A tryptophan set among the acidic residues of a helix is the most distinctive feature of this site on the target, an AlpA family phage regulatory protein from Enterobacterales. The binder was a nanobody of 118 residues, numbered here sequentially rather than by an antibody scheme. All structures and binding outcomes were computed, and none was measured.

Target sequence: MNNNISETYGLLPKTGFVRQRTLMPCLPFSHATLWRRVSAGTFPKPVKISAKITAWRAEDIRDWMNEQNSFYLN

Starting nanobody: QVQLVETGGGLVQAGGSLRLSCATSGFISWNYIAGWYRQAPGKERELVASITGARRTNYADSVKGRFTISRDNAKNTISLEMNSLKPDDTAVYYCNIRDKHDPSDNNWGQGTQVTVSS

Computed backbone of the complex, before any changes:
């Protein structure tokens, strides 16, 4: 995909924290599936940054993505 | 806190095999690093094997090629398959899970004895 959606989709920082709104365009599944996978231990759980802010560490998401790619590269 | 119960220890002759199992009372998050440690009499507790949520493993040099760690998040179970056992493997084996980001979330089992006779 090489349109505007492709250029925006998958823009995950290398470090730092991302909230769900920024994370979802990087993922191939719904927010319902996201939380199911967190609960099943097959996707990184978020950290609580403050009482009202829950976010994922970008490094954990990238580590998870690399695990998924291993099936297609070897 | 999460409770851990180890099973599968016992007496085995050198060259034999054992499979240790660790049942957890709670969910094993992807963020947890799971591990097996051991402590022989008069020695410090040492890492034997660890496994991350991404399934990356690390082994002590003394057990590489003989031991295999695995985790099954659906069953809340961490396992250690031990092959080609040596008398030097005799120790109490402890299961551990810890959050890779929160040092206060660190949980230990009570241990299971493994004894390898010559």

The starting design, the initial lead, placed its Trp30 against that tryptophan, Trp64, and the target loop from Gly41 to Pro44.

## Round 1: Phe27Gly + Ile28Val

In the binder's CDR1, Phe27 rested on the target's Gly41, which Ile28 only grazed. Binding was evaluated for Phe27Gly + Ile28Val, which hurt it in the prediction. No reliable pose emerged, and the loss of nonpolar surface could not be assigned to either swap.

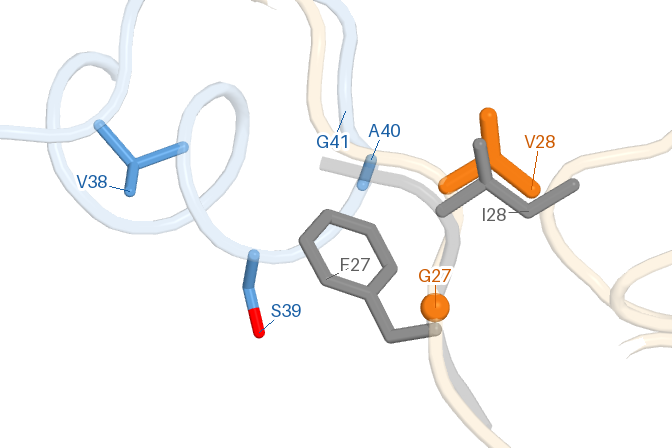
Phe27Gly + Ile28Val near target residues Val38 to Gly41, with old side chains gray, new ones orange and the target's residues blue. In every panel, a dashed line is a polar contact in that particular model; only those that persist from model to model count as bonds in the text.

## Round 2: Phe27His + Gly53Ala

These swaps replaced the same ring over the target's Gly41 and a CDR2 glycine that brushed its Glu67. With both in place, the modelled target was engaged worse than by the current lead. The pose was uncertain, leaving either the more polar ring or the added methyl as a possible cause.

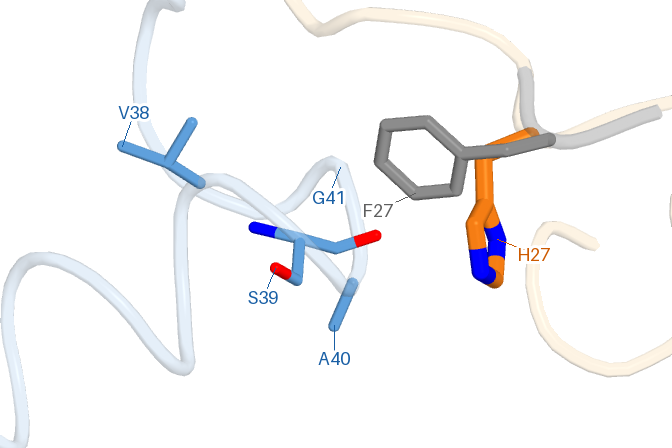
Phe27His beside target residues Val38 to Gly41.

## Round 3: Ala54Gly + Lys100Arg

The binder's Ala54 lay at the fringe of the target's Asp63 and Glu67, while Lys100 in CDR3 formed a salt bridge with Asp60. The pair strengthened the predicted interaction and was carried forward. Gly54 made a backbone hydrogen bond to Glu67, and Arg100 bridged both Asp60 and Asp63, although the binder's Arg56 lost its own bridge to Asp63. Glycine's flexibility or arginine's broader charged group may have helped.

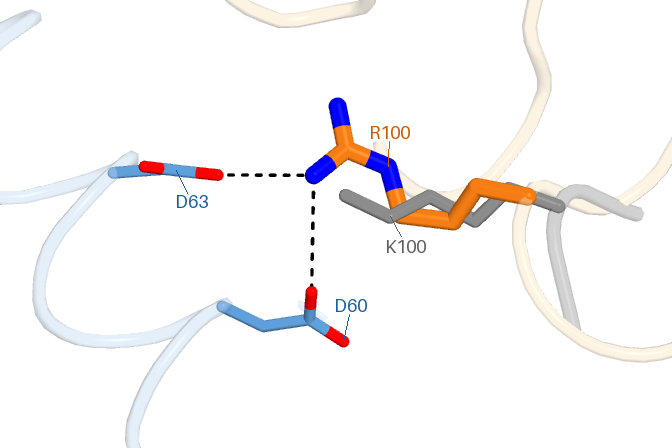
Lys100Arg with the target's Asp60 and Asp63.

## Round 4: Thr52Tyr

Thr52 in the binder's CDR2 had no lasting contact with the target. The Thr52Tyr form performed better in the model and became the current lead. Tyrosine packed against the target's Asp63 and hydrogen-bonded to it, probably because it could span a gap that threonine could not. Nearby, the binder's Asn31 gained packing on the target's Pro44 and Asp60, while Trp30 left Asp60.

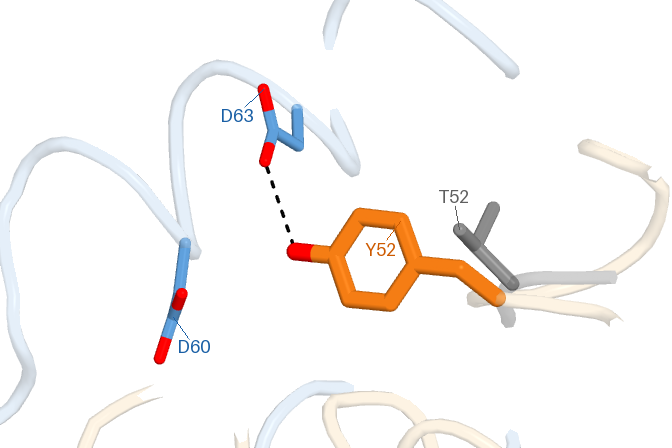
Thr52Tyr with the target's Asp60 and Asp63.

## Round 5: Trp30Tyr + Tyr52Thr

The binder's Trp30 covered target residues Gly41 to Pro44, Asp63, Trp64 and Glu67, and Tyr52 held Asp63. According to the prediction, this variant bound far worse than the current lead. It had no dependable pose. Reverting position 52 undid the previous gain, so the cost of the smaller ring at 30 remained unknown.

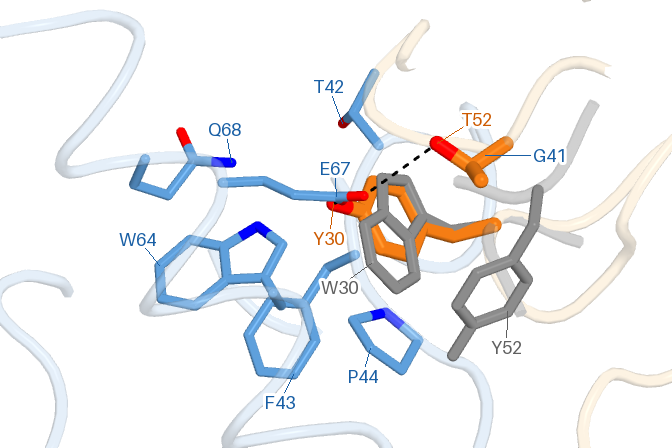
Trp30Tyr + Tyr52Thr near the target's Gly41 to Pro44, Trp64 and Glu67.

## Round 6: Arg100Lys + His101Trp

The binder's Arg100 was by now paired with the target's Asp63, while His101 lay against Arg57 and hydrogen-bonded to Asp60. The swaps helped predicted binding, and both were kept. Lys100 retained the salt bridge, and Trp101 kept the hydrogen bond while packing across Arg57, Glu59 and Asp60. The binder's Asp105 also gained a bridge to the target's Lys45. The larger ring was a plausible, though not isolated, source of the gain.

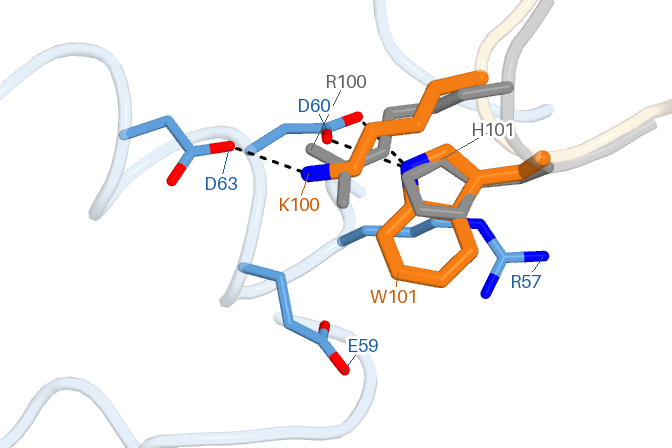
Arg100Lys + His101Trp with the target's Arg57, Glu59, Asp60 and Asp63.

## Round 7: Asn31Ser + Asp99Leu

The binder's Asn31 packed on the target's Pro44 and Asp60 and hydrogen-bonded to Asp60 and the Lys45 backbone, whereas Asp99 scarcely reached Lys45. With these swaps, predicted engagement fell far below that of the current lead. No credible pose was found. Serine may have been too short to link loop and helix, though leucine also removed a charge complementary to Lys45.

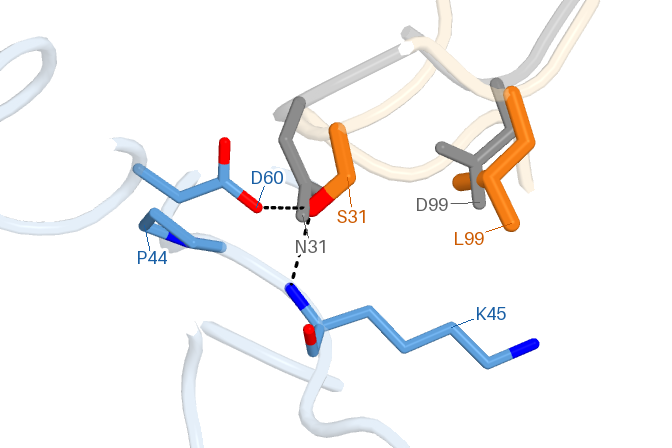
Asn31Ser + Asp99Leu near the target's Pro44, Lys45 and Asp60.

## Round 8: Tyr52Asn + Lys100Tyr

Both binder residues held the target's Asp63, Tyr52 by packing and a hydrogen bond, Lys100 by a salt bridge. Replacing them greatly weakened the computed interaction. The pose was unresolved, but losing reach at 52 and positive charge at 100 plausibly left this aspartate without its partners.

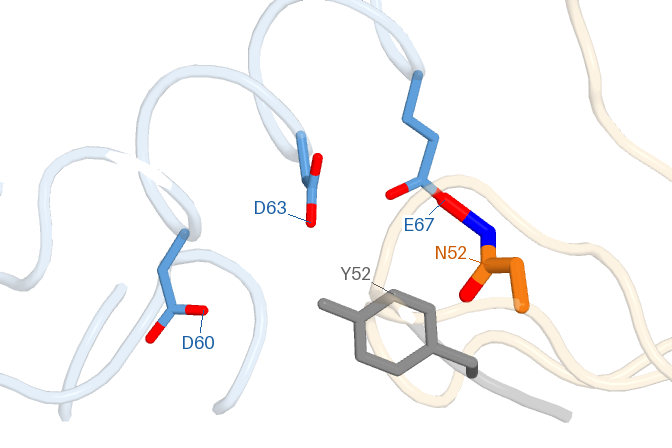
Tyr52Asn near the target's Asp60, Asp63 and Glu67.

## Round 9: Phe27Val

The binder's Phe27 had shifted from the target's Gly41 to Ser39. Against the target, the Phe27Val form was predicted to perform better, and it became the current lead. Valine packed on both Ser39 and Ala40, while the binder's Trp30 lost contact with Gly41. A compact nonpolar side chain apparently suited this helix end, consistent with the poorer variants bearing glycine or histidine.

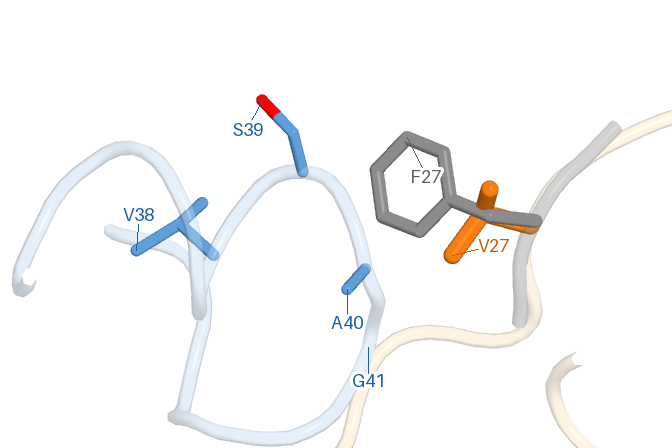
Phe27Val beside target residues Val38 to Gly41.

## Round 10: Arg56Pro + Trp101Gln

The binder's Arg56 formed a salt bridge with the target's Glu67, packed on Asp63 and hydrogen-bonded to its backbone; Trp101 covered Arg57, Glu59 and Asp60. According to the prediction, the variant bound far worse than the current lead. Pro56 made no stable contact, Gln101 touched only Arg57, and the binder's Arg55 lost its hydrogen bond to the Glu67 backbone. Loosening both ends of the acidic stretch probably explained the drop.

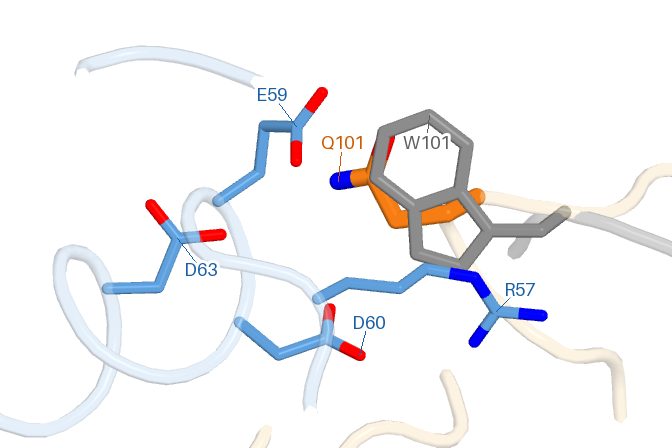
Trp101Gln with the target's Arg57, Glu59, Asp60 and Asp63.

## Round 11: Trp30Phe + Arg55Lys

The binder's Trp30 lay between the target's loop and Trp64, while Arg55 packed on Glu67 and Phe71 and hydrogen-bonded to the Glu67 backbone. Binding was evaluated for the pair, which hurt it in the model. Phe30 kept the same packing partners and added a backbone hydrogen bond to Gly41, while Lys55 held Glu67 but lost Phe71. These modest changes did not clearly explain the decline.

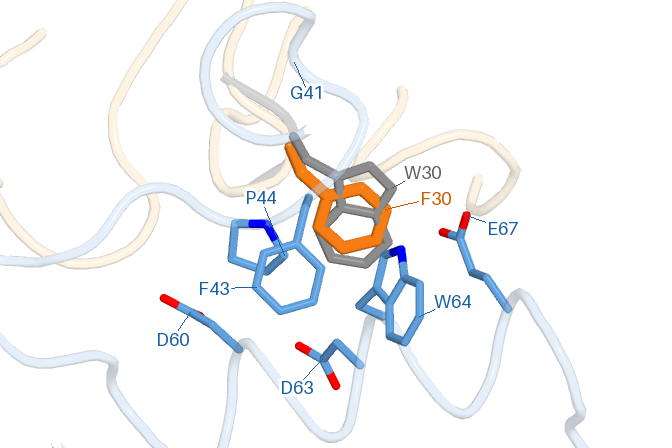
Trp30Phe among the target's Gly41, Phe43, Pro44, Asp63, Trp64 and Glu67.

## Round 12: Gly54Gln + Arg55Lys

The binder's Gly54 hydrogen-bonded through its backbone to the target's Glu67, and Arg55 contacted Glu67 and Phe71. With both swaps in place, the target was predicted to be engaged about as well as before, and the current lead stood. Both new residues made backbone hydrogen bonds with Glu67, though the Phe71 contact was lost. Bonding through the main chain probably made these side chains exchangeable.

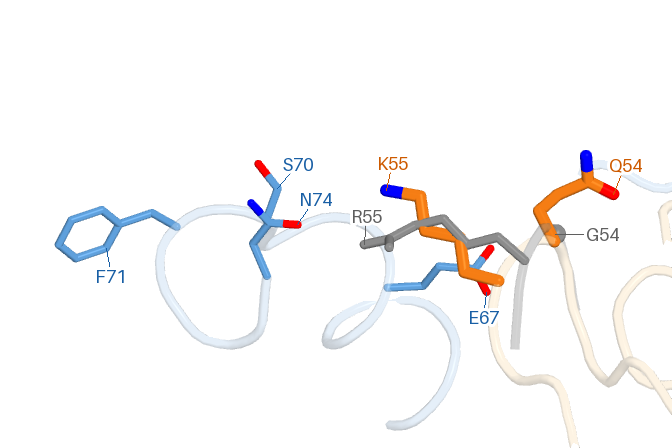
Gly54Gln + Arg55Lys near the target's Glu67, Ser70 and Phe71.

## Round 13: Tyr52Thr + Arg56Lys

The binder's Tyr52 and Arg56 both contacted the target's Asp63, and Arg56 also bridged to Glu67. The swaps severely weakened the predicted interaction. Neither new residue held a persistent contact, and CDR1 lost contacts with the target's Ser39, Lys45 and Asp60. Retaining a positive charge at 56 was apparently insufficient, at least without the tyrosine.

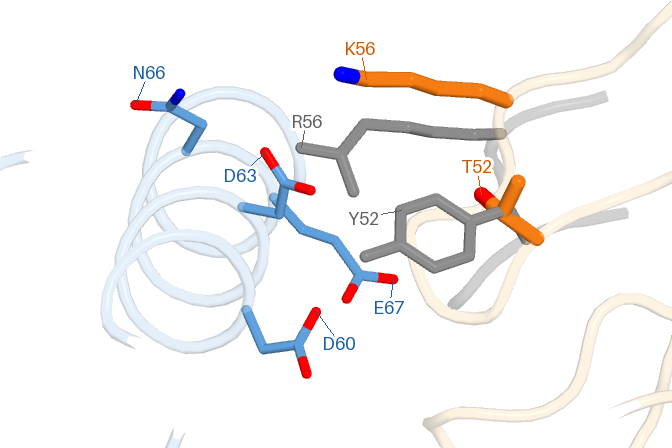
Tyr52Thr + Arg56Lys near the target's Asp60, Asp63, Asn66 and Glu67.

## Round 14: Trp30Leu + Asn31Gln

The binder's Trp30 and Asn31 each touched both the target's loop and its acidic helix. The swapped form performed far worse than the current lead in the model. Leu30 reached only Gly41 to Pro44, and Gln31 only Lys45. Both had let go of the helix, suggesting that spanning the two elements mattered.

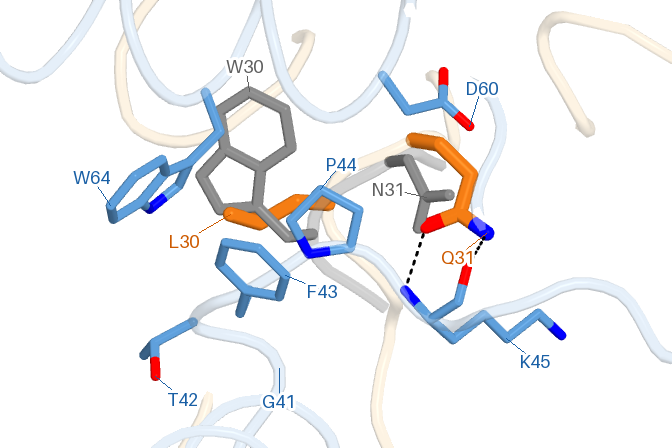
Trp30Leu + Asn31Gln with the target's Gly41 to Lys45, Asp60 and Trp64.

## Round 15: Asp105Ser

Asp105 in the binder's CDR3 now only skimmed the target's Lys45. According to the prediction, Asp105Ser bound much like the current lead, which was retained. Serine made no regular contact, so the earlier salt bridge had probably been peripheral.

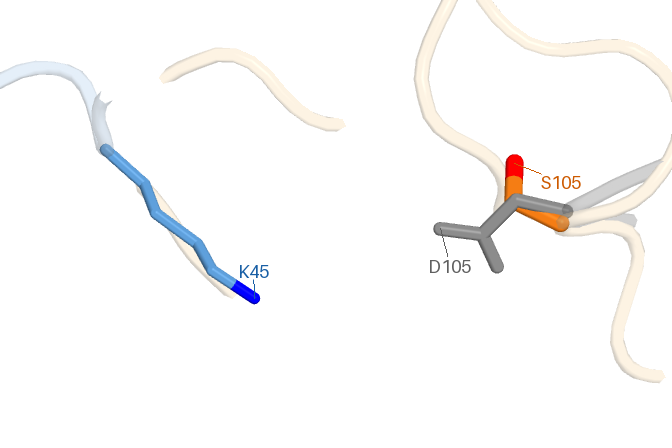
Asp105Ser near the target's Lys45.

## Round 16: Asn31Val + Arg56Tyr

The binder's Asn31 linked the target's Lys45 backbone to Asp60, and Arg56 held Asp63 and Glu67. Swapping them hurt predicted binding badly. No trustworthy pose resulted. Valine cannot make side-chain hydrogen bonds and tyrosine lacks arginine's charge, so either could have been responsible.

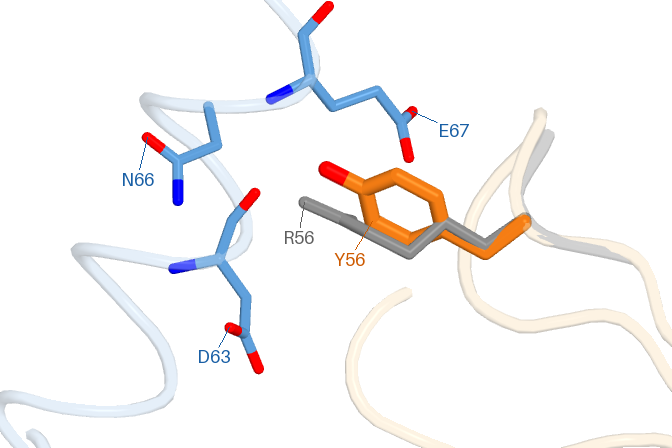
Arg56Tyr, laid onto the earlier design's pose, near the target's Asp63, Asn66 and Glu67.

## Round 17: Arg55Lys

The binder's Arg55 lay on the target's Glu67 and Phe71. With Arg55Lys alone, modelled engagement was about equal to that of the current lead, which stayed unchanged. Lysine kept both packing partners and a backbone hydrogen bond to Glu67. This tolerance pointed to Trp30Phe as the likely cost in round 11, perhaps because its smaller ring filled the space less fully.

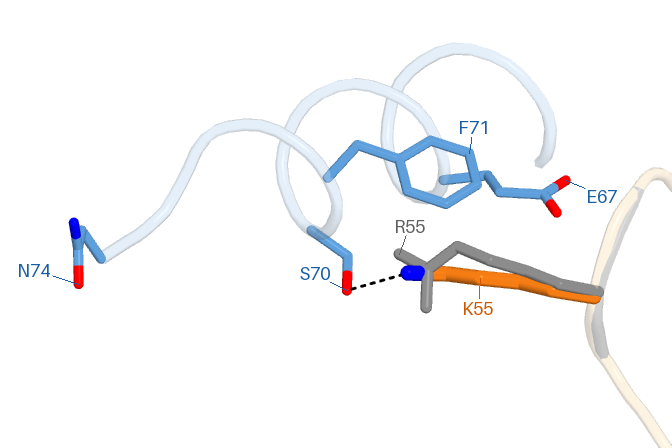
Arg55Lys near the target's Glu67, Ser70 and Phe71.

## The final design and the target's preferences

The best design was that of round 9, carrying Phe27Val, Thr52Tyr, Ala54Gly and His101Trp, with position 100 back at lysine. It was predicted to bind far better than the start, through a confidently modelled interface.

Final nanobody: QVQLVETGGGLVQAGGSLRLSCATSGVISWNYIAGWYRQAPGKERELVASIYGGRRTNYADSVKGRFTISRDNAKNTISLEMNSLKPDDTAVYYCNIRDKWDPSDNNWGQGTQVTVSS

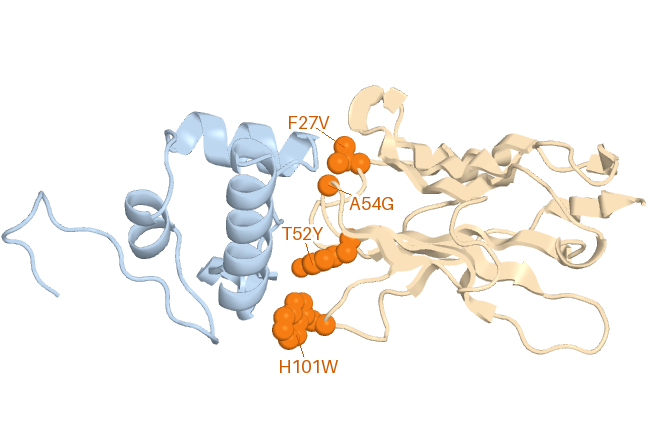
The final complex, with the target pale blue, the binder pale orange and the side chains that differ from the start as orange spheres.

The predictions favored a binder that joined the target's Thr42 to Lys45 loop to its acidic helix. In CDR1, this meant a large aromatic at 30, preferably tryptophan, against Phe43, Pro44 and Trp64, and an asparagine at 31 bonding to the Lys45 backbone and Asp60. A compact valine at 27 suited the target's Ser39 and Ala40.

Along the helix, they favored the binder's Tyr52 on the target's Asp63, Arg56 on Asp63 and Glu67, a positive side chain at 100, and Trp101 across Arg57, Glu59 and Asp60. Binder positions 54, 55 and 105 tolerated the swaps tried late in the run. The changes to avoid were smaller side chains at 30, 52 or 101, replacement of Asn31 or Arg56, and loss of the charge at 100, although only the preferences at 27 and 52 were established by single swaps.